The target was acyl carrier protein from Eubacteriales.

Target sequence: MLACSNVILNNKEVRISIFNGGITNMDKKEILKMILDNLEIEDDLGFDAELDKLEQWDSMAVIAFIAFADDKFNKSISVSNIKSCRTIGDLVDLLL

Starting antibody Fv, each chain numbered sequentially: VH: QVQLVQSGAEVKKPGASVKVSCKASGYTYTDYSIHWVRQAPGQGLEWMGETIFEVNFSTYNEKFKGKATMTRDTSTSTAYMELSSLRSEDTAVYYCTIRTRSSRIFQYWGQGTLVTVSS VL: DIVMTQTPLSLSVTPGQPASISCRSSQSLLLSNGNSRLEWYLQKPGQSPKLLIYKASNRFSGVPDRFSGSGSGTGFTLKISRVEAEDVGVYYCFQNTPFTRTFGGGTKLEIK

Folding the sequences together gives this model.
Amino acid sequence: MLACSNVILNNKEVRISIFNGGITNMDKKEILKMILDNLEIEDDLGFDAELDKLEQWDSMAVIAFIAFADDKFNKSISVSNIKSCRTIGDLVDLLL
Amino acid sequence: QVQLVQSGAEVKKPGASVKVSCKASGYTYTDYSIHWVRQAPGQGLEWMGETIFEVNFSTYNEKFKGKATMTRDTSTSTAYMELSSLRSEDTAVYYCTIRTRSSRIFQYWGQGTLVTVSS
Amino acid sequence: DIVMTQTPLSLSVTPGQPASISCRSSQSLLLSNGNSRLEWYLQKPGQSPKLLIYKASNRFSGVPDRFSGSGSGTGFTLKISRVEAEDVGVYYCFQNTPFTRTFGGGTKLEIK
Repeated sequence: MLACSNVILNNKEVRISIFNGGITNMDKKEILKMILDNLEIEDDLGFDAELDKLEQWDSMAVIAFIAFADDKFNKSISVSNIKSCRTIGDLVDLLL
Repeated sequence: QVQLVQSGAEVKKPGASVKVSCKASGYTYTDYSIHWVRQAPGQGLEWMGETIFEVNFSTYNEKFKGKATMTRDTSTSTAYMELSSLRSEDTAVYYCTIRTRSSRIFQYWGQGTLVTVSS
Repeated sequence: DIVMTQTPLSLSVTPGQPASISCRSSQSLLLSNGNSRLEWYLQKPGQSPKLLIYKASNRFSGVPDRFSGSGSGTGFTLKISRVEAEDVGVYYCFQNTPFTRTFGGGTKLEIK
């Protein structure tokens, strides 16, 4: 059921989020769609889409993604984590 | 009307610090970044870095890490850039400008602040 | 780092004649939607820079029709169909890749 244990330091917070939201059980395709919505992208993009080729991917979008990850997935993600991401698939992997 | 008004010209000695301000007025949106651009005498424009206004998060051009510190104050709608350990090479006009998520352009610019570093 | 190279470094133009300024990037600025992360700015003498063109070819509001931008990917051109005295200044291309923004070196336009 759960695949989220590899990302978060605070196991209690992850467990509370799991009981309340079920977000951490989502498959990669569902997470991809949520990320596209957060970025306000209407196009149907795949996991291999390169972030630096997206008009919507700017420094403020990075900060919005960090807030989104905390709010929806109870994940604590840093800017340096995101700077190491090249594709949308890499962002999805941060939320697993 | 949106305006960016910068603090006045400064004359400093080598080794000193200077803090330049950039006050935004007439701007109703909050999801923007404030950028700093340097222009040394007779030279071109150089992007120095940005501060994401809402969260006070700054990123820097590598050239200016350790030289520049960028911050902001939401209560006064003012951005700051501090330059430390000034050298004569830091003599330049420093501009502020903003970029919003919706427009993604440098539409509004401050008037520029001349910082002169001389012994 | 993305290097932006402008040519020529300067040009002197008789009023009413056309002008053309080139900008090359060391990496493609092409986005998935077909736009490019390329802007053109004019800095008139004694003034702050002003936006002319965004997304390589879109003229900003209030910019005269004599200004046009073209190009995609790594090669871009700013054209002025008929140069006027008020067009004097330094023209900069600018690339807006998140966290790694770069201006070109500038092209000075003078009236002959």

All structures and binding effects described here were inferred by computation, and none was observed experimentally.

The predicted affinity of the mutant carrying heavy-chain S33T and T59S, set against the starting template, came out about even. Heavy-chain Ser33, in CDR-H1, had only grazed the target's Met60, whereas threonine, with its extra methyl group, rested against it. Neither residue at position 59, in CDR-H2, made a lasting contact. The added nonpolar surface was apparently too small to matter, and the template was kept.

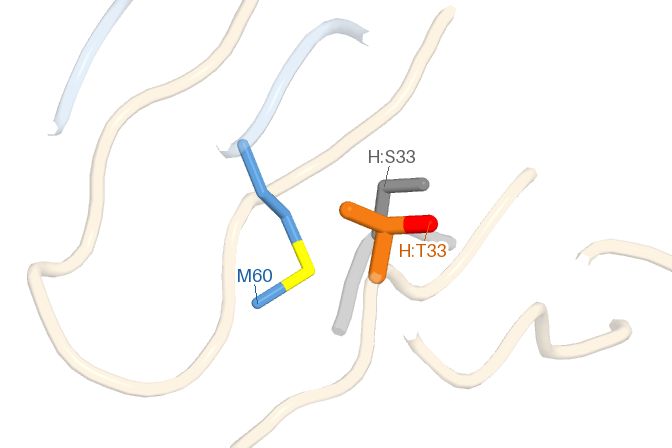
Heavy-chain S33T beside the target's Met60, with the old side chain in gray, the new one in orange and the target in blue. These views use one predicted model apiece and draw its polar contacts as dashes; the description keeps to bonds found in a majority of the models.

Introducing heavy-chain D31A and light-chain L31M left computed binding essentially steady. Heavy-chain residue 31 merely brushed the target's Met60 in either form. Light-chain Leu31, in CDR-L1, had lain along the target's Lys53, Leu54 and Glu55, and methionine kept Lys53 and Glu55 while releasing Leu54. Nearby, light-chain Arg37 gained a hydrogen bond to the backbone of the target's Asp52, and small packing gains and losses followed in CDR-L3. A flexible chain of similar size seemed an acceptable substitute for leucine, but neither edit was adopted.

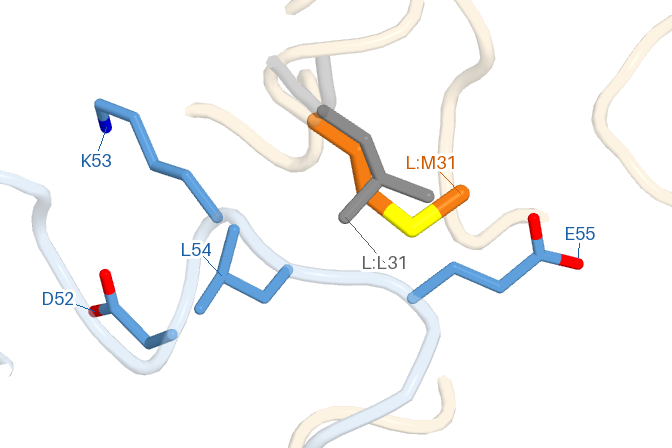
Light-chain L31M with the target's Asp52, Lys53, Leu54 and Glu55.

For heavy-chain S33N with light-chain S32G, the prediction was a regression from the template. Asparagine at heavy-chain position 33 settled against the target's Met60, much as threonine had. Light-chain Ser32, in CDR-L1, had bonded to the backbone of the target's Lys53 through both its main chain and its hydroxyl, and glycine retained only the main-chain bond. Losing the hydroxyl, and perhaps loosening the loop, was a plausible cause, although a cost from the asparagine could not be excluded. Both edits were dropped.

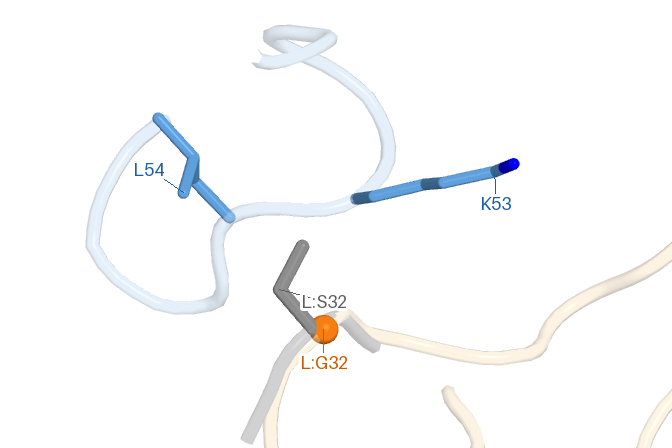
Light-chain S32G with the target's Lys53 and Leu54.

Taken together, heavy-chain F57Y and light-chain T97G appeared to favor binding in the model. Heavy-chain Phe57, in CDR-H2, had covered the target's helical residues Ile63 and Val79, and tyrosine preserved this fit of an aromatic ring to aliphatic side chains. Light-chain Thr97, in CDR-L3, had made no stable contact, while glycine just reached the target's Ser59. Light-chain Pro98 gained contact with the target's Trp57, and heavy-chain Arg101 lost contact with Met60. Glycine may have let the loop settle closer, but the credit could not be divided between the edits. This mutant became the template.

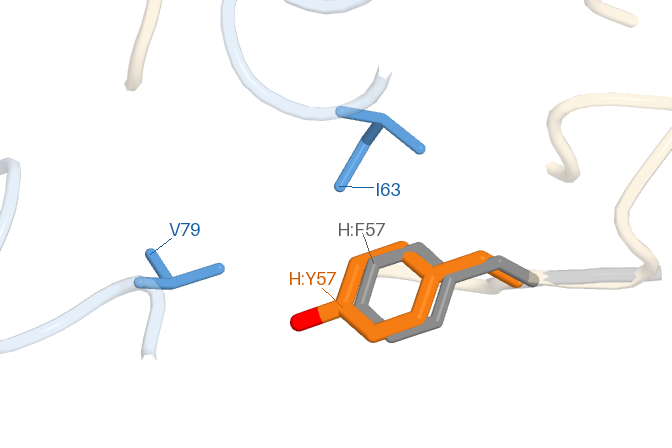
Heavy-chain F57Y with the target's Ile63 and Val79, the old binder superimposed on the new pose.

The heavy-chain I52V mutant was expected to show binding on par with the new template. Heavy-chain Ile52, in CDR-H2, had leaned on the target's Met60 and Ile63, and the shorter valine reached both, together with Ser59. Elsewhere, heavy-chain Arg101 returned to Met60, light-chain Phe99 replaced Pro98 against the target's Asp58, and light-chain Arg37 lost its bond to the Trp57 backbone. The full bulk of isoleucine seemed unnecessary here, but the template stayed as it was.

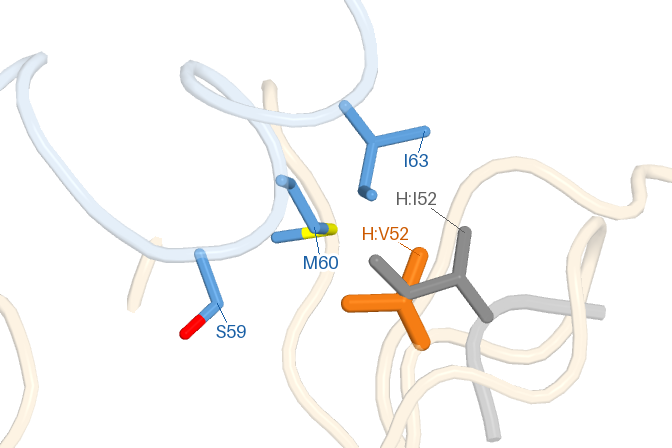
Heavy-chain I52V with the target's Ser59, Met60 and Ile63.

With heavy-chain R104T and light-chain P98M, the modelled affinity came out behind that of the template. Heavy-chain Arg104, in CDR-H3, had lain against the target's Gln56 and formed a salt bridge with Asp58, whereas the short, neutral threonine held neither. Methionine kept the contacts of light-chain Pro98 with the target's Trp57 and Asp58 and added Val62. Light-chain Asn35 gained a hydrogen bond to the target's Glu55, but light-chain Arg37 lost its bonds to the backbone of Leu54 and Trp57. The weakened polar hold on this acidic target loop probably outweighed the added packing, and the pair was discarded.

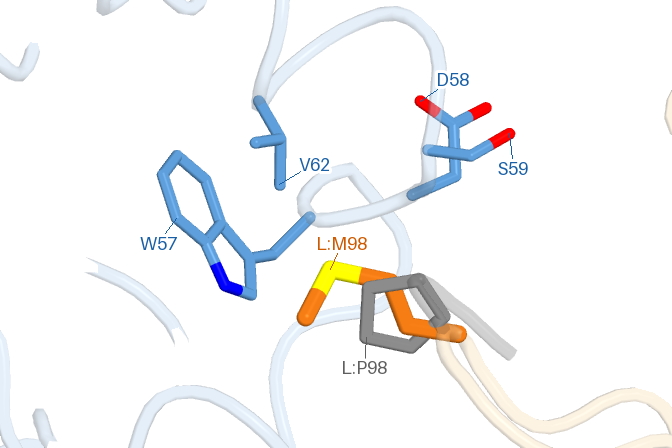
Light-chain P98M with the target's Trp57, Asp58, Ser59 and Val62.

When heavy-chain T30N and light-chain P98N were introduced, predicted binding held roughly steady. Heavy-chain position 30, in CDR-H1, stayed clear of the target. Light-chain Asn98 gave up the proline's contact with the target's Asp58, but remained against Trp57 and hydrogen-bonded to its backbone. Light-chain Arg37 exchanged its backbone partner Trp57 for Asp52, and light-chain Asn33 lost its bond to the target's Glu55. These changes seemed to cancel, suggesting that a compact polar residue could stand in for proline. The template was retained.

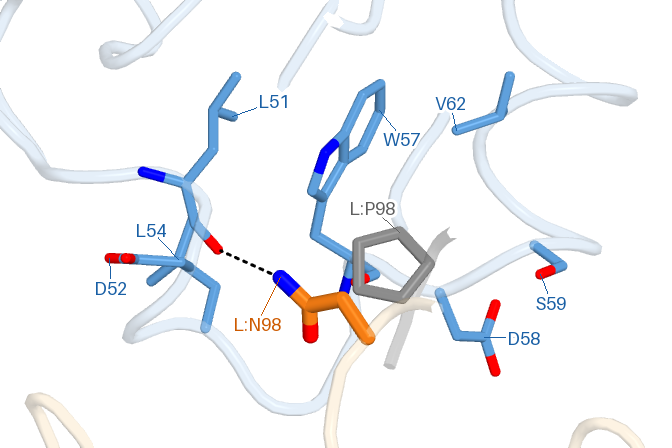
Light-chain P98N with target residues including Trp57, Asp58, Ser59 and Val62.

Heavy-chain Y32R combined with light-chain F99L was computed to be a step back from the template. Heavy-chain residue 32, in CDR-H1, only skimmed the target's Met60 before and after. Light-chain Phe99, in CDR-L3, had spanned the target's Val62, Val79, Ile82 and Lys83, but leucine reached only Val62 and Lys83. This largely nonpolar patch between helices probably needed the breadth of an aromatic ring, although the accompanying arginine may also have contributed. Neither edit was kept.

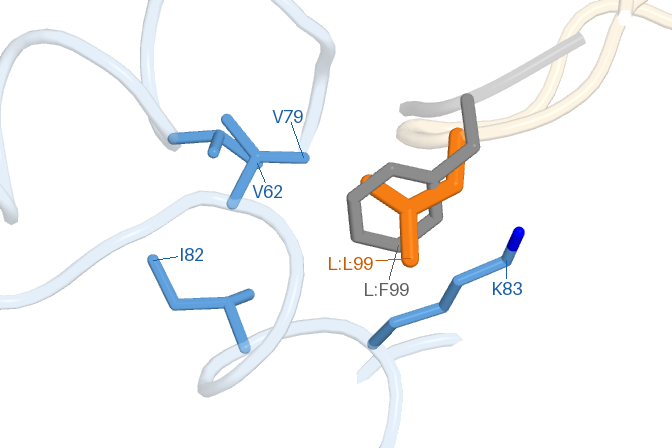
Light-chain F99L with the target's Val62, Val79, Ile82 and Lys83.

As a pair, heavy-chain R104H and light-chain P98H appeared to disfavor predicted binding strongly. Heavy-chain His104 hydrogen-bonded to the target's Asp58, but the arginine's salt bridge and its contact with Gln56 were gone. Light-chain His98 stayed against the target's Trp57 and Asp58 and added a main-chain hydrogen bond with Ser59. Histidine, shorter than arginine and mostly uncharged at neutral pH, was probably a poor partner for the carboxylate. The contacts did not explain why the loss was so large, and the mutant was set aside.

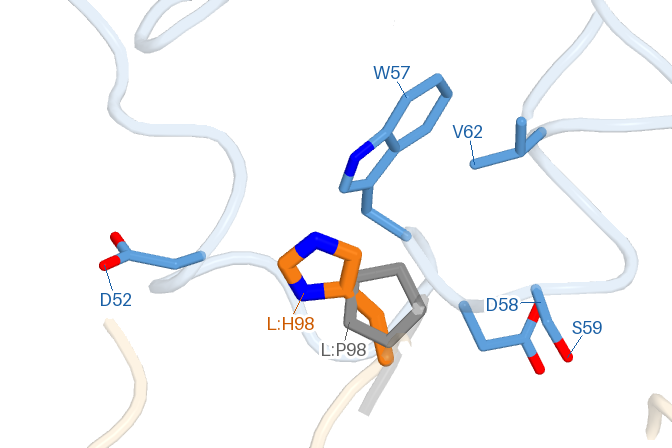
Light-chain P98H with the target's Asp52, Trp57, Asp58, Ser59 and Val62.

The mutant bearing light-chain N33K and P98F was expected to bind more weakly than the template. Light-chain Asn33, in CDR-L1, had hydrogen-bonded to the target's Glu55, whereas lysine formed a salt bridge with Asp43. Phenylalanine at position 98 met the target's Asp58 and Val62 but left Trp57, whose backbone also lost its bond to light-chain Arg37. Light-chain Arg101 gained a bond to the target's Ser59. The new interactions apparently did not make up for a looser fit to the loop holding Glu55 and Trp57, so the template stood.

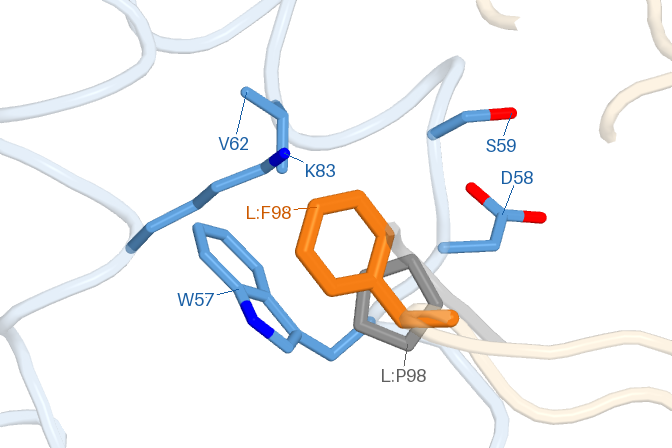
Light-chain P98F with the target's Trp57, Asp58, Ser59, Val62 and Lys83.

The computed affinity of the heavy-chain I52D mutant, set against the template, came out ahead. Aspartate kept the isoleucine's contact with the target's Ile63, gave up Met60 and made no salt bridge of its own. The gains lay elsewhere in the heavy chain, where Val55 reached the target's Ala67, Tyr57 reached Ile66, and Arg104 bonded to the Gln56 backbone. Since valine had made little difference, shortening alone seemed an insufficient explanation. Aspartate may instead have favored a CDR-H2 shape that sat better along the target helix. The edit was carried into the template.

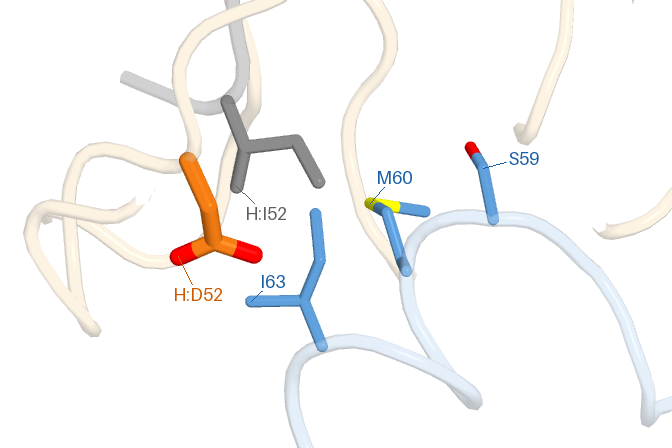
Heavy-chain I52D with the target's Ser59, Met60 and Ile63.

Introducing light-chain L31F led to much looser predicted binding. In this template light-chain Leu31 touched the target's Lys53 and Glu55, and phenylalanine added Leu54. Heavy-chain Arg99 also gained a salt bridge with the target's Asp58, and light-chain Phe99 reached Trp57 and Ser59. However, the heavy-chain contacts with Ala67, Ile66 and the Gln56 backbone that had accompanied I52D all disappeared. The rigid ring may have shifted the whole antibody in a way that flexible methionine had not, so that local gains came at a distant cost. Leucine was retained.

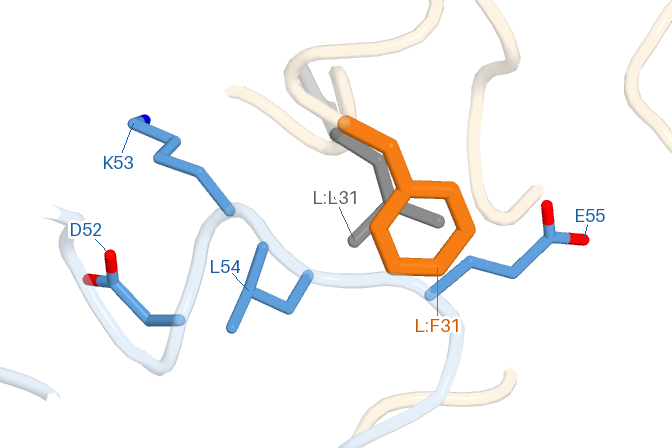
Light-chain L31F with the target's Asp52, Lys53, Leu54 and Glu55.

For heavy-chain R101L with light-chain P98M, the model indicated a large regression from the template. Heavy-chain Arg101, in CDR-H3, was lying against the target's Met60, and leucine did likewise. Light-chain Met98 kept the target's Trp57 and Asp58 and added Asp52, while light-chain Arg101 bonded to Ser59. These contacts did not account for the decline. Removing a positive charge near an acidic surface may have mattered, as may replacing the rigid proline with a long side chain. Both edits were left behind.

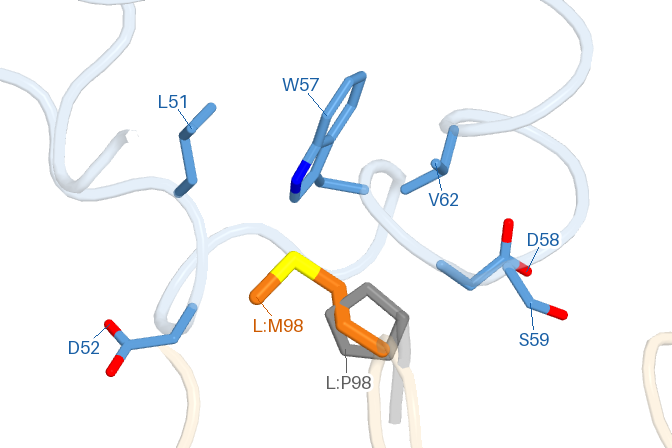
Light-chain P98M with target residues including Asp52, Trp57, Asp58 and Val62.

Taken together, heavy-chain R99Y and S102G, both in CDR-H3, appeared to favor computed binding. Heavy-chain Arg99 had only glanced off the target's Met60, whereas tyrosine fitted against Met60 and Asp58 and hydrogen-bonded to the latter. Position 102 made no persistent contact in either form. Heavy-chain Arg104 lost its bond to the target's Gln56 backbone, and light-chain Asn35 lost one to Glu55. A ring tipped with a hydroxyl plausibly suited these adjacent nonpolar and acidic residues, although glycine may have helped by freeing the loop. Both edits entered the template.

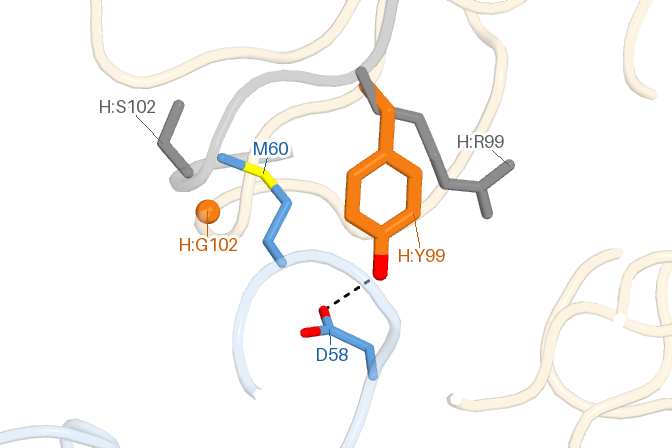
Heavy-chain R99Y and S102G with the target's Asp58 and Met60.

The mutant combining heavy-chain V55D and light-chain L31F was expected to show far weaker binding than the template. Heavy-chain Val55, in CDR-H2, had rested on the target's Ile63 and Ala67, and light-chain Leu31 on Lys53 and Glu55. The mutant could not be placed reliably on the target, so its contacts were unknown. A carboxylate would be costly to bury against that nonpolar helix face, but L31F alone had already been strongly unfavorable, leaving the aspartate's share uncertain. The edits were rejected.

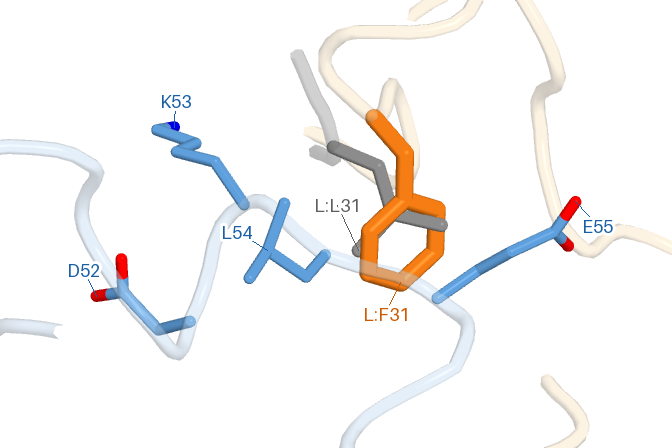
Light-chain L31F with the target's Asp52, Lys53, Leu54 and Glu55.

The best design overall therefore carried heavy-chain I52D, F57Y, R99Y and S102G with light-chain T97G. It was predicted to bind far better than the starting antibody, and its interface was modelled with confidence.

Final sequence: VH: QVQLVQSGAEVKKPGASVKVSCKASGYTYTDYSIHWVRQAPGQGLEWMGETDFEVNYSTYNEKFKGKATMTRDTSTSTAYMELSSLRSEDTAVYYCTIYTRGSRIFQYWGQGTLVTVSS VL: DIVMTQTPLSLSVTPGQPASISCRSSQSLLLSNGNSRLEWYLQKPGQSPKLLIYKASNRFSGVPDRFSGSGSGTGFTLKISRVEAEDVGVYYCFQNGPFTRTFGGGTKLEIK

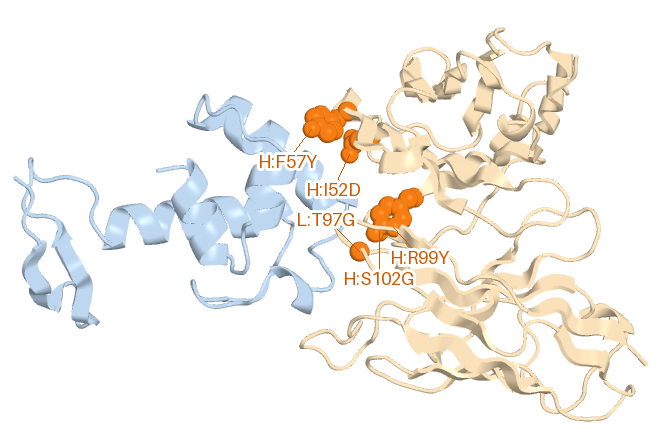
The final complex, with the target in pale blue, the binder in pale orange and the side chains that differ from the start as orange spheres.

For this target, the predictions favored a binder that covered the nonpolar helical surface while holding the neighboring acidic loop through polar contacts. On the helices, heavy-chain Val55 and Tyr57 together covered the target's Ile63, Ile66, Ala67 and Val79, helped by aspartate at heavy-chain position 52. An aromatic ring at light-chain position 99 spanned Val62, Val79, Ile82 and Lys83. Heavy-chain Tyr99 bridged the target's Met60 and Asp58, and heavy-chain Glu50 bonded to Ser59.

The acidic residues were best met by long cationic side chains and hydrogen-bond donors. In the final model, heavy-chain Arg104 paired with the target's Asp58, while heavy-chain Arg101 paired with Glu40 and bonded to the Asn38 backbone. Light-chain Asn33 and Lys55 engaged the target's Glu55, and light-chain Ser32 and Arg37 held the backbone at Lys53, Leu54 and Trp57.

The predictions favored leucine or methionine at light-chain position 31, and the clearest single warning was against phenylalanine there. With less certainty, because the edits came in pairs, they argued against replacing heavy-chain Arg101 or Arg104, charging heavy-chain position 55, removing the hydroxyl of light-chain Ser32, exchanging light-chain Asn33 for lysine, shrinking light-chain Phe99, or putting anything bulkier than asparagine at light-chain position 98.